Interviewer: A phenylalanine stands on a loop of our target, a glutaredoxin from Gammaproteobacteria, with a tyrosine beside it and a tryptophan nearby. Facing it is a 78-residue helical minibinder.

The target is MTRKIFNVDNIHPAIAQQIGGGFEQTIAEVEAAVEQHKIVVVGMAGNPYCKGAKKLLDQAGLSYHYLEYGSYFKQWRKRSALKMWLGWQSLPMVFVDQQFVGGKEDLEALLASGAVKA

The starting binder is SEKLERVYRKFEEIFSEGKVDEELRLATLLSMLEVLQFPGQLPFYKKEVKEVIEEYKDDPEAVRKLEAVKRLVEEALQ

Predicted starting complex, target first:
Amino acid sequence: MTRKIFNVDNIHPAIAQQIGGGFEQTIAEVEAAVEQHKIVVVGMAGNPYCKGAKKLLDQAGLSYHYLEYGSYFKQWRKRSALKMWLGWQSLPMVFVDQQFVGGKEDLEALLASGAVKA
Amino acid sequence: SEKLERVYRKFEEIFSEGKVDEELRLATLLSMLEVLQFPGQLPFYKKEVKEVIEEYKDDPEAVRKLEAVKRLVEEALQ
Repeated sequence: MTRKIFNVDNIHPAIAQQIGGGFEQTIAEVEAAVEQHKIVVVGMAGNPYCKGAKKLLDQAGLSYHYLEYGSYFKQWRKRSALKMWLGWQSLPMVFVDQQFVGGKEDLEALLASGAVKA
Repeated sequence: SEKLERVYRKFEEIFSEGKVDEELRLATLLSMLEVLQFPGQLPFYKKEVKEVIEEYKDDPEAVRKLEAVKRLVEEALQ
């Protein structure tokens, strides 16, 4: 059973413009990158888990595309939109072969199992 | 949760005084909540707080609020 998402048709028009939206370009950027690259890392500046994910891939000799959205105080709306879109609460967001595989720790486990290869 | 409630009340006290820059309040609130959830990020959070304080150096109320929240986070994660 997939996670529940509130039906947008049941949002009263009086507040509809206050509900999400406005981040279609940000989501489209991630979707396009996932279609175009075997490995995509979505992260933020100054985050040690984002740096850790990139380091794991570098040490494994794997190429990846990195998308960066702000820092702790900057562009939090874009990161919030991505979190709500994906249903994942943290950064990095790692995609392999068009599949979301989790964050830094999940990527590490996947690499250790041999499931990710060049 | 009782500890998180106290931290949130103190945050609201800090930002209830004077003129409120809502964008700064939200950025400060959300960054605080993230580091409380992921305490290993505290050193990196503190580095960015210093950078934001420099950005707001001509706004003494914003600086005082940012420094107060930084202390609140440090104490909560002690």

Designer: That is the target's F73, next to Y72 and near W76. The binder meets them mainly with its second and third helices. All structures and binding effects here are computed, not measured.

Interviewer: Each round is compared with the baseline, the best design so far. The binder's F44, in helix 3, rests against the target's G46, P48 and Y72. Does F44P push predicted affinity up or down?

Designer: Far down, with no reliable bound structure. Proline removes the aromatic surface and lacks the backbone NH a helix uses, so both packing and local shape probably suffer.

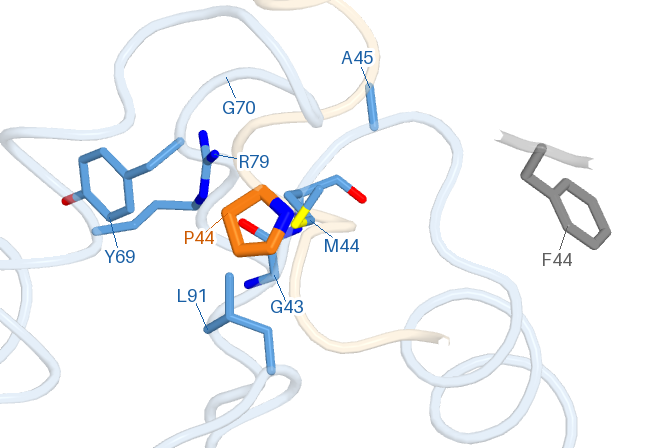
F44P laid onto the earlier design's pose near target M44, A45 and R79, with the old side chain gray, the new one orange and target residues blue. Here and below, any dashes link polar atoms that lie close in one sampled model; the text follows the consensus of the predictions, so the two can differ.

Interviewer: The binder's V52, also in helix 3, touches the target's F73. Is V52D expected to at least match the baseline?

Designer: No, it falls far short, and the model cannot place it with confidence. Burying a carboxylate against a phenyl ring would cost it water with little in return.

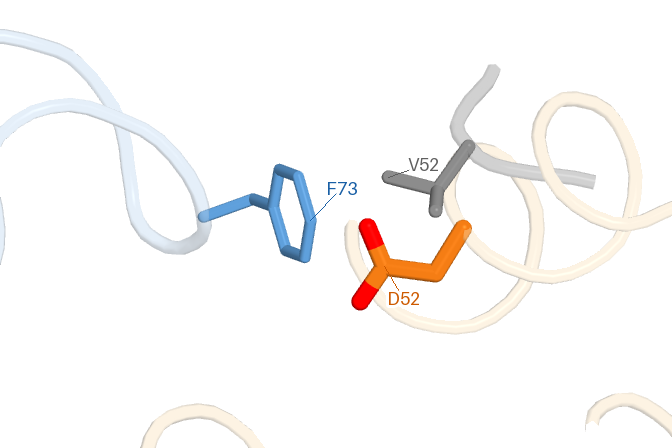
V52D beside target F73.

Interviewer: The binder's E48 lies along the target's S71, Y72 and F73, hydrogen-bonding to S71 and the backbone of the other two. After E48Y, is modelled binding more or less avid?

Designer: Much less, and the docking becomes uncertain. A carboxylate can accept several hydrogen bonds from a loop, an arrangement that bulky tyrosine is unlikely to reproduce.

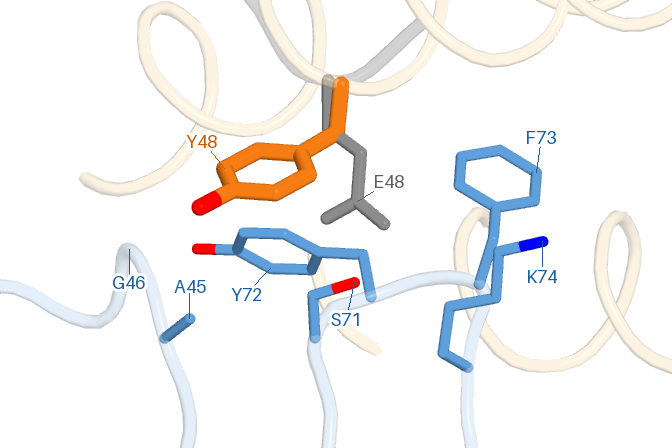
E48Y beside target S71, Y72 and F73.

Interviewer: The binder's Q37, ending helix 2, only grazes the target's Q89. What is the predicted consequence of Q37V?

Designer: None. Valine makes no lasting contact, and there was apparently little to lose. We keep glutamine.

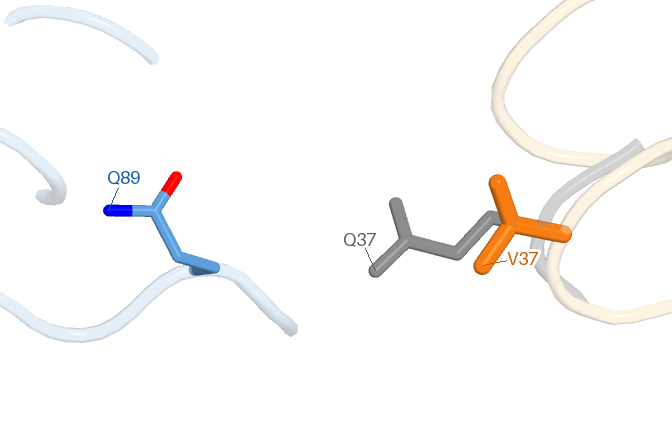
Q37V near target Q89.

Interviewer: The binder's Q41, in helix 3, meets the target's P48, Y49 and Y72, with a hydrogen bond to Y72. What's the computed verdict on Q41L?

Designer: Strongly unfavorable, with no dependable binding mode. Leucine cannot make that hydrogen bond, and its branched end may fit poorly among the rings. This round cannot separate the two effects.

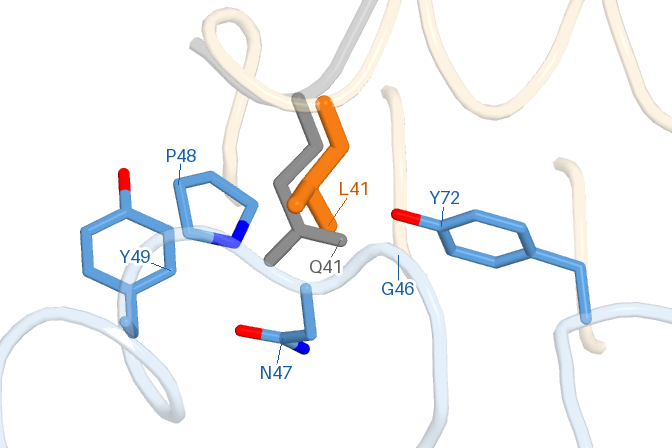
Q41L among target P48, Y49 and Y72.

Interviewer: The binder's Y45, a turn further on, leans on the target's F73. How does Y45L stack up in the predictions?

Designer: Roughly level. Leucine touches both Y72 and F73, and the binder's S31 gains a hydrogen bond to the Y72 backbone. An aliphatic side chain can apparently serve here, but the baseline keeps tyrosine.

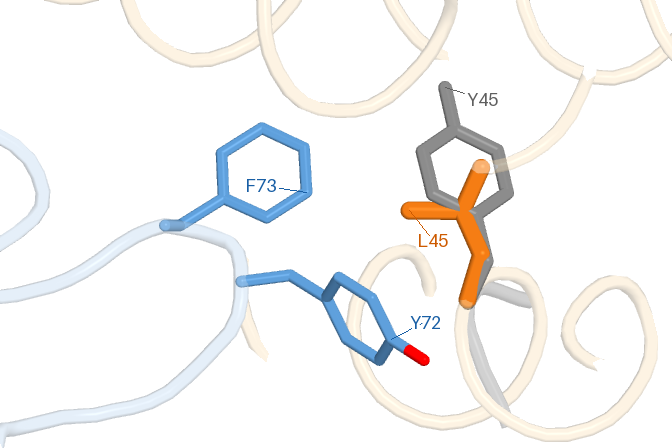
Y45L against target Y72 and F73.

Interviewer: In helix 2, the binder's L30 sits against the target's W76. Which way does L30V move predicted affinity?

Designer: Up. Valine still contacts W76, so the contacts alone don't explain the gain. Perhaps a shorter hydrophobic side chain lets the helix settle more comfortably against the indole. L30V enters the baseline.

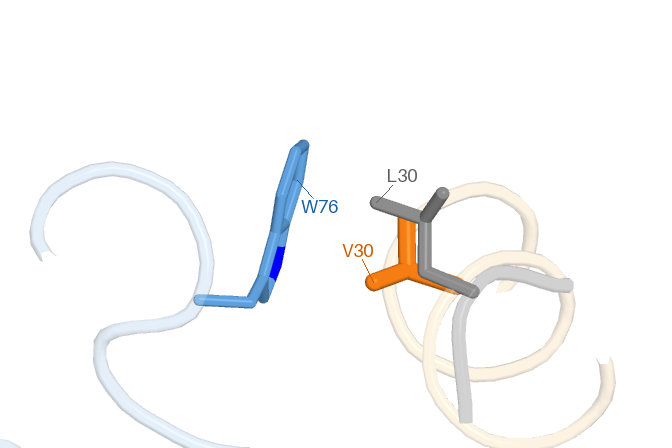
L30V against target W76.

Interviewer: Back to the binder's Q37, which brushes the target's Q89. Does Q37Y hold its own against the new baseline?

Designer: Yes, it is predicted to match it. Like valine, tyrosine finds no steady partner, which suggests a tolerant position at the rim. Glutamine stays.

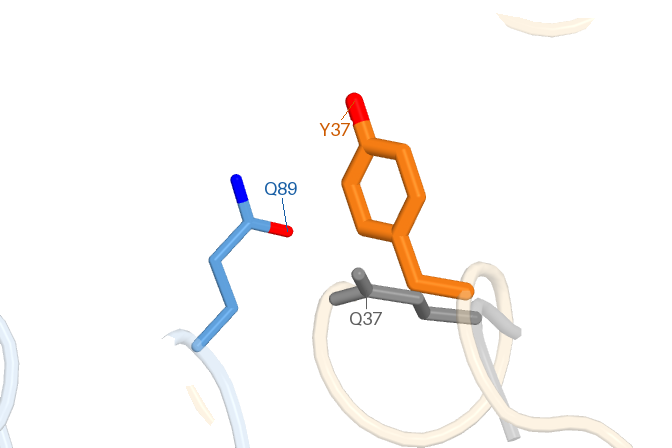
Q37Y near target Q89.

Interviewer: Now V52A, at the binder valine that touches the target's F73. Is binding expected to be tighter or looser?

Designer: Looser. Alanine still reaches F73, and the binder's V35 and Y45 pick up Y72, but its E48 stops packing against S71. Taken with the aspartate result, this suggests the position needs a nonpolar side chain with enough bulk to cover the ring.

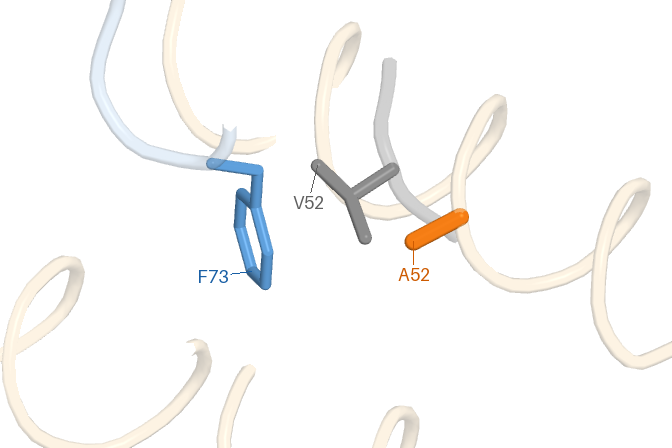
V52A beside target F73.

Interviewer: In this baseline, the binder's A27, in helix 2, makes only glancing contact with the target's Y72, F73 and W76. A verdict on the modelled effect of A27M?

Designer: Neutral. Methionine settles onto F73 and W76. The binder's E23 gains W76, and its E34 gains M44 and a salt bridge to R79. However, its F38 leaves S90, and its Q41 loses Y49 and the hydrogen bond to Y72. Gains and losses seem to cancel, so alanine remains.

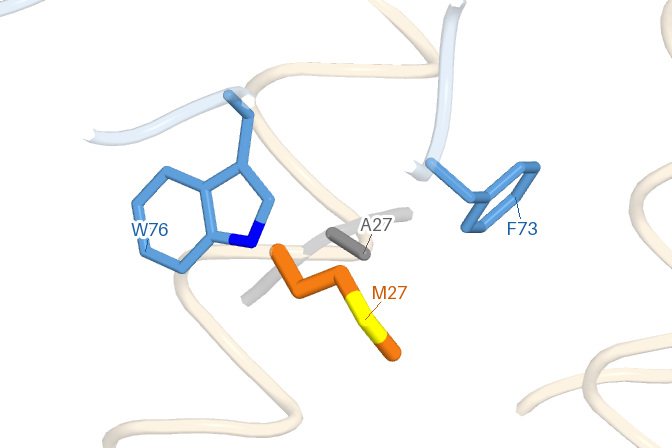
A27M against target F73 and W76.

Interviewer: Y45F takes the hydroxyl off the binder tyrosine lying against the target's F73. What verdict do the predictions give?

Designer: Much weaker binding, with no convincing complex. The contacts don't explain it. Leucine also lacks the hydroxyl and was tolerated, though before L30V, so I can't call that group essential.

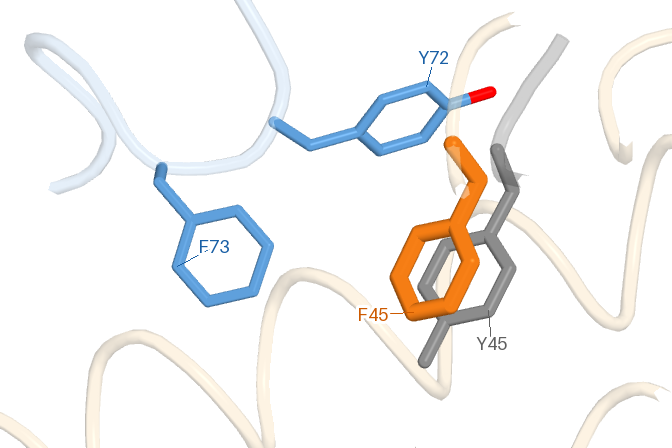
Y45F beside target Y72 and F73.

Interviewer: The binder's S31, in helix 2, nestles against the target's Y72 and F73. Where does S31D stand relative to the baseline?

Designer: Far behind in the model, which finds no trustworthy placement. Aspartate is larger and charged, probably a poor fit so close to these aromatic rings.

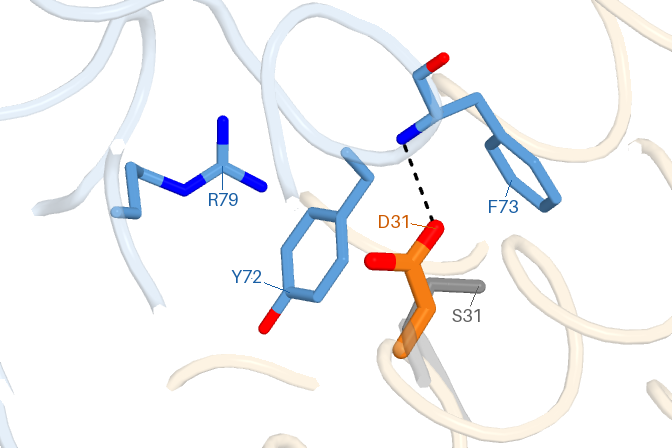
S31D near target Y72, F73 and R79.

Interviewer: S31M puts a nonpolar side chain in place of that same serine against Y72 and F73. Does computed affinity rise or fall?

Designer: It falls sharply, again without a well-defined complex. Since charged and hydrophobic replacements both fare badly, limited room is the simplest inference.

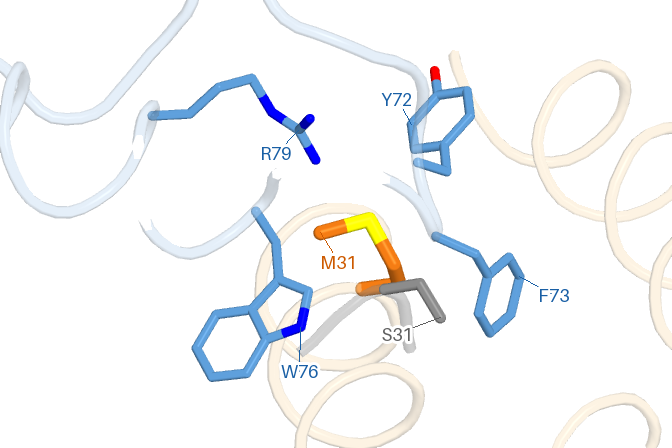
S31M near target Y72, F73, W76 and R79.

Interviewer: The binder's E23, early in helix 2, forms a salt bridge with the target's R77. Is E23V predicted to be at least as good as the baseline?

Designer: No, it misses by a wide margin. Valine hardly reaches R77. The binder's A27 gains W76, its F38 shifts from S90 to P48 and Y49, and its Q41 loses Y49 and the hydrogen bond to Y72. The charge pair may anchor this end and help align the rest.

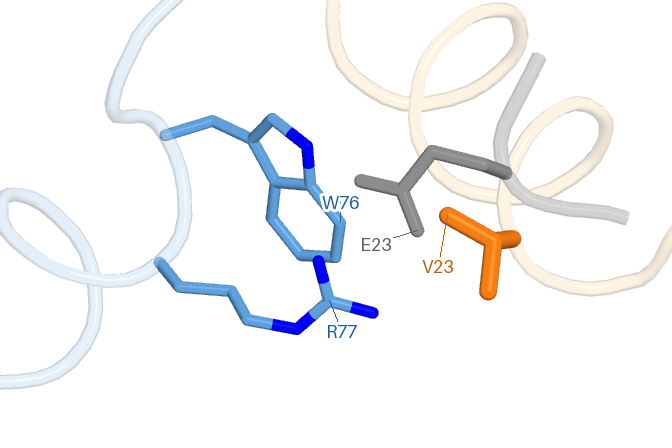
E23V near target W76 and R77.

Interviewer: The binder's F38, in the loop between helices 2 and 3, contacts the target's S90. With F38N, does the model expect more or less avid binding?

Designer: Far less, and it settles on no clear docking. Asparagine may be too short to replace the ring's contact or find polar partners of its own.

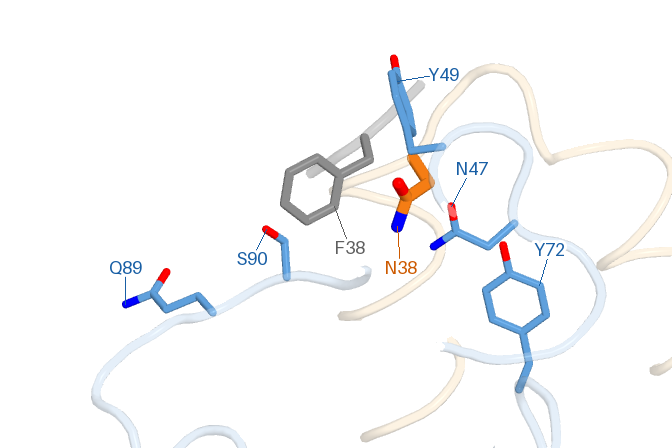
F38N near target N47, Y49 and S90.

Interviewer: Take Y45R, at the binder tyrosine beside the target's F73. What is the predicted effect?

Designer: Decline. It is a steep one, and the bound arrangement is unresolved. A positive charge may be unwelcome on a face carrying the target's K74, R77 and R79, although that cannot account for the phenylalanine result.

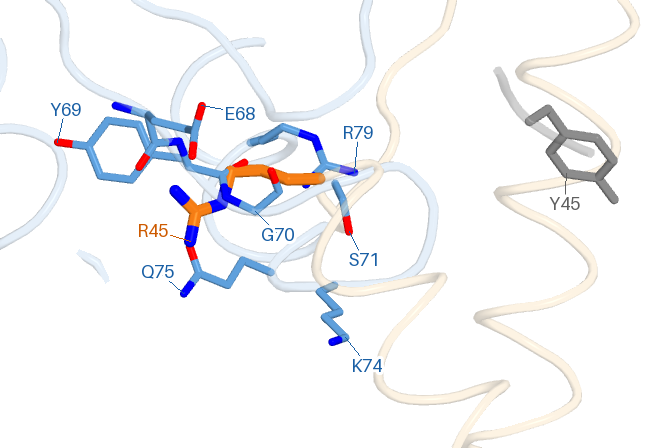
Y45R laid onto the earlier design's pose, near target E68, S71, K74 and R79.

Interviewer: Q41G removes the binder side chain that contacts the target's P48, Y49 and Y72 and hydrogen-bonds to Y72. What's the verdict?

Designer: Favorable, with stronger predicted binding. Glycine only skims G46, P48 and Y72, and the binder's F44 loses P48. But its V35 now meets Y72, and its E34 gains M44 and a salt bridge to R79. The glutamine's hydrogen bond is evidently dispensable, so leucine's trouble was more likely its shape. Clearing space may let helix 2 engage better. Q41G joins L30V in the baseline.

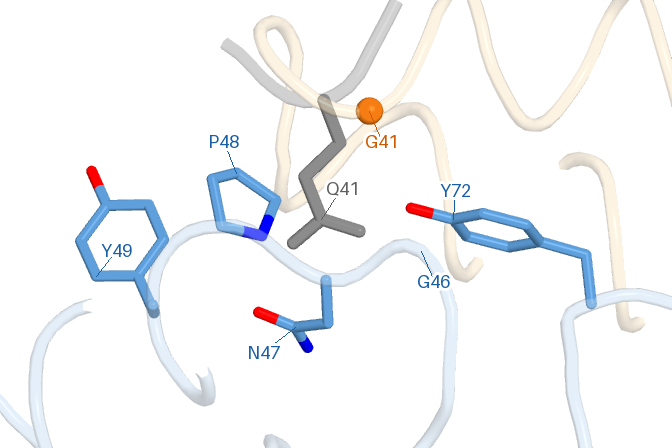
Q41G near target G46, P48 and Y72.

Interviewer: In that baseline, the binder's F38 lies against the target's N47, P48 and Y49. How does F38Q compare?

Designer: It comes out ahead in predicted binding and is kept. Glutamine hydrogen-bonds to N47 and the L91 backbone while touching Y49 and S90, though the binder's E34 loses M44. Being one methylene longer than asparagine may bring those partners within reach. Asparagine was tried before Q41G, however, so the surroundings differ too.

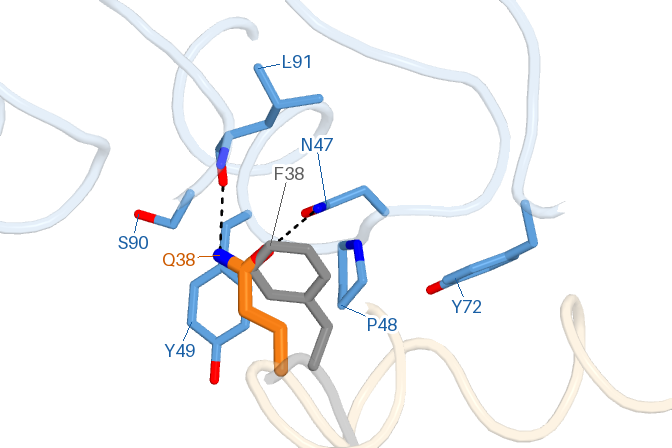
F38Q among target N47, Y49, S90 and L91.

Interviewer: Which design is best overall?

Designer: L30V/F38Q/Q41G, which has a confidently modelled interface and is predicted to bind far better than the start.

Its sequence is SEKLERVYRKFEEIFSEGKVDEELRLATLVSMLEVLQQPGGLPFYKKEVKEVIEEYKDDPEAVRKLEAVKRLVEEALQ

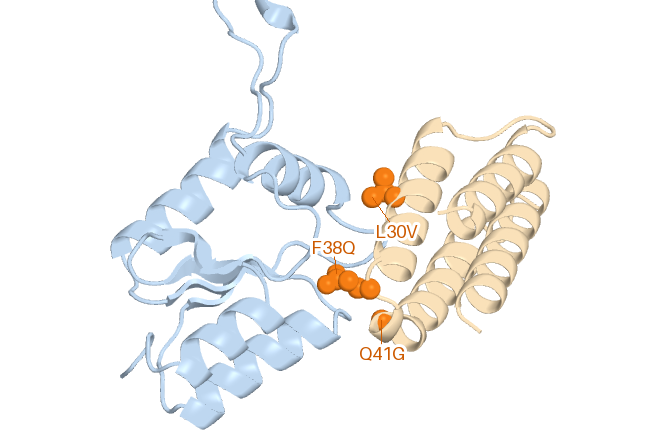
The final complex, with the target pale blue, the binder pale orange and side chains that differ from the start as orange spheres.

Interviewer: So what does this target want from a binder?

Designer: The predictions favor a close, mostly nonpolar fit around its aromatic residues. The binder's Y45, V49, V52 and L66 surround F73, its L26, A27 and V30 cover W76, and its V35 and F44 meet Y72. Valine suits positions 30 and 52, while 31 and 41 do best small, as serine and glycine. Position 45 accepts tyrosine or leucine, but is unpredictable.

They also favor polar groups with specific partners: the binder's E48 on the target's S71 to F73 loop, E23 with R77, E34 with R79 and K83, and Q38 with N47 and the L91 backbone. Its Q37 ends up hydrogen-bonded to the Q89 backbone, though that position tolerated change earlier.

They disfavor new charges beside F73, extra bulk at 31, leucine at 41, asparagine at 38, proline at 44, phenylalanine at 45, alanine at 52, and giving up the glutamate at 23 or 48.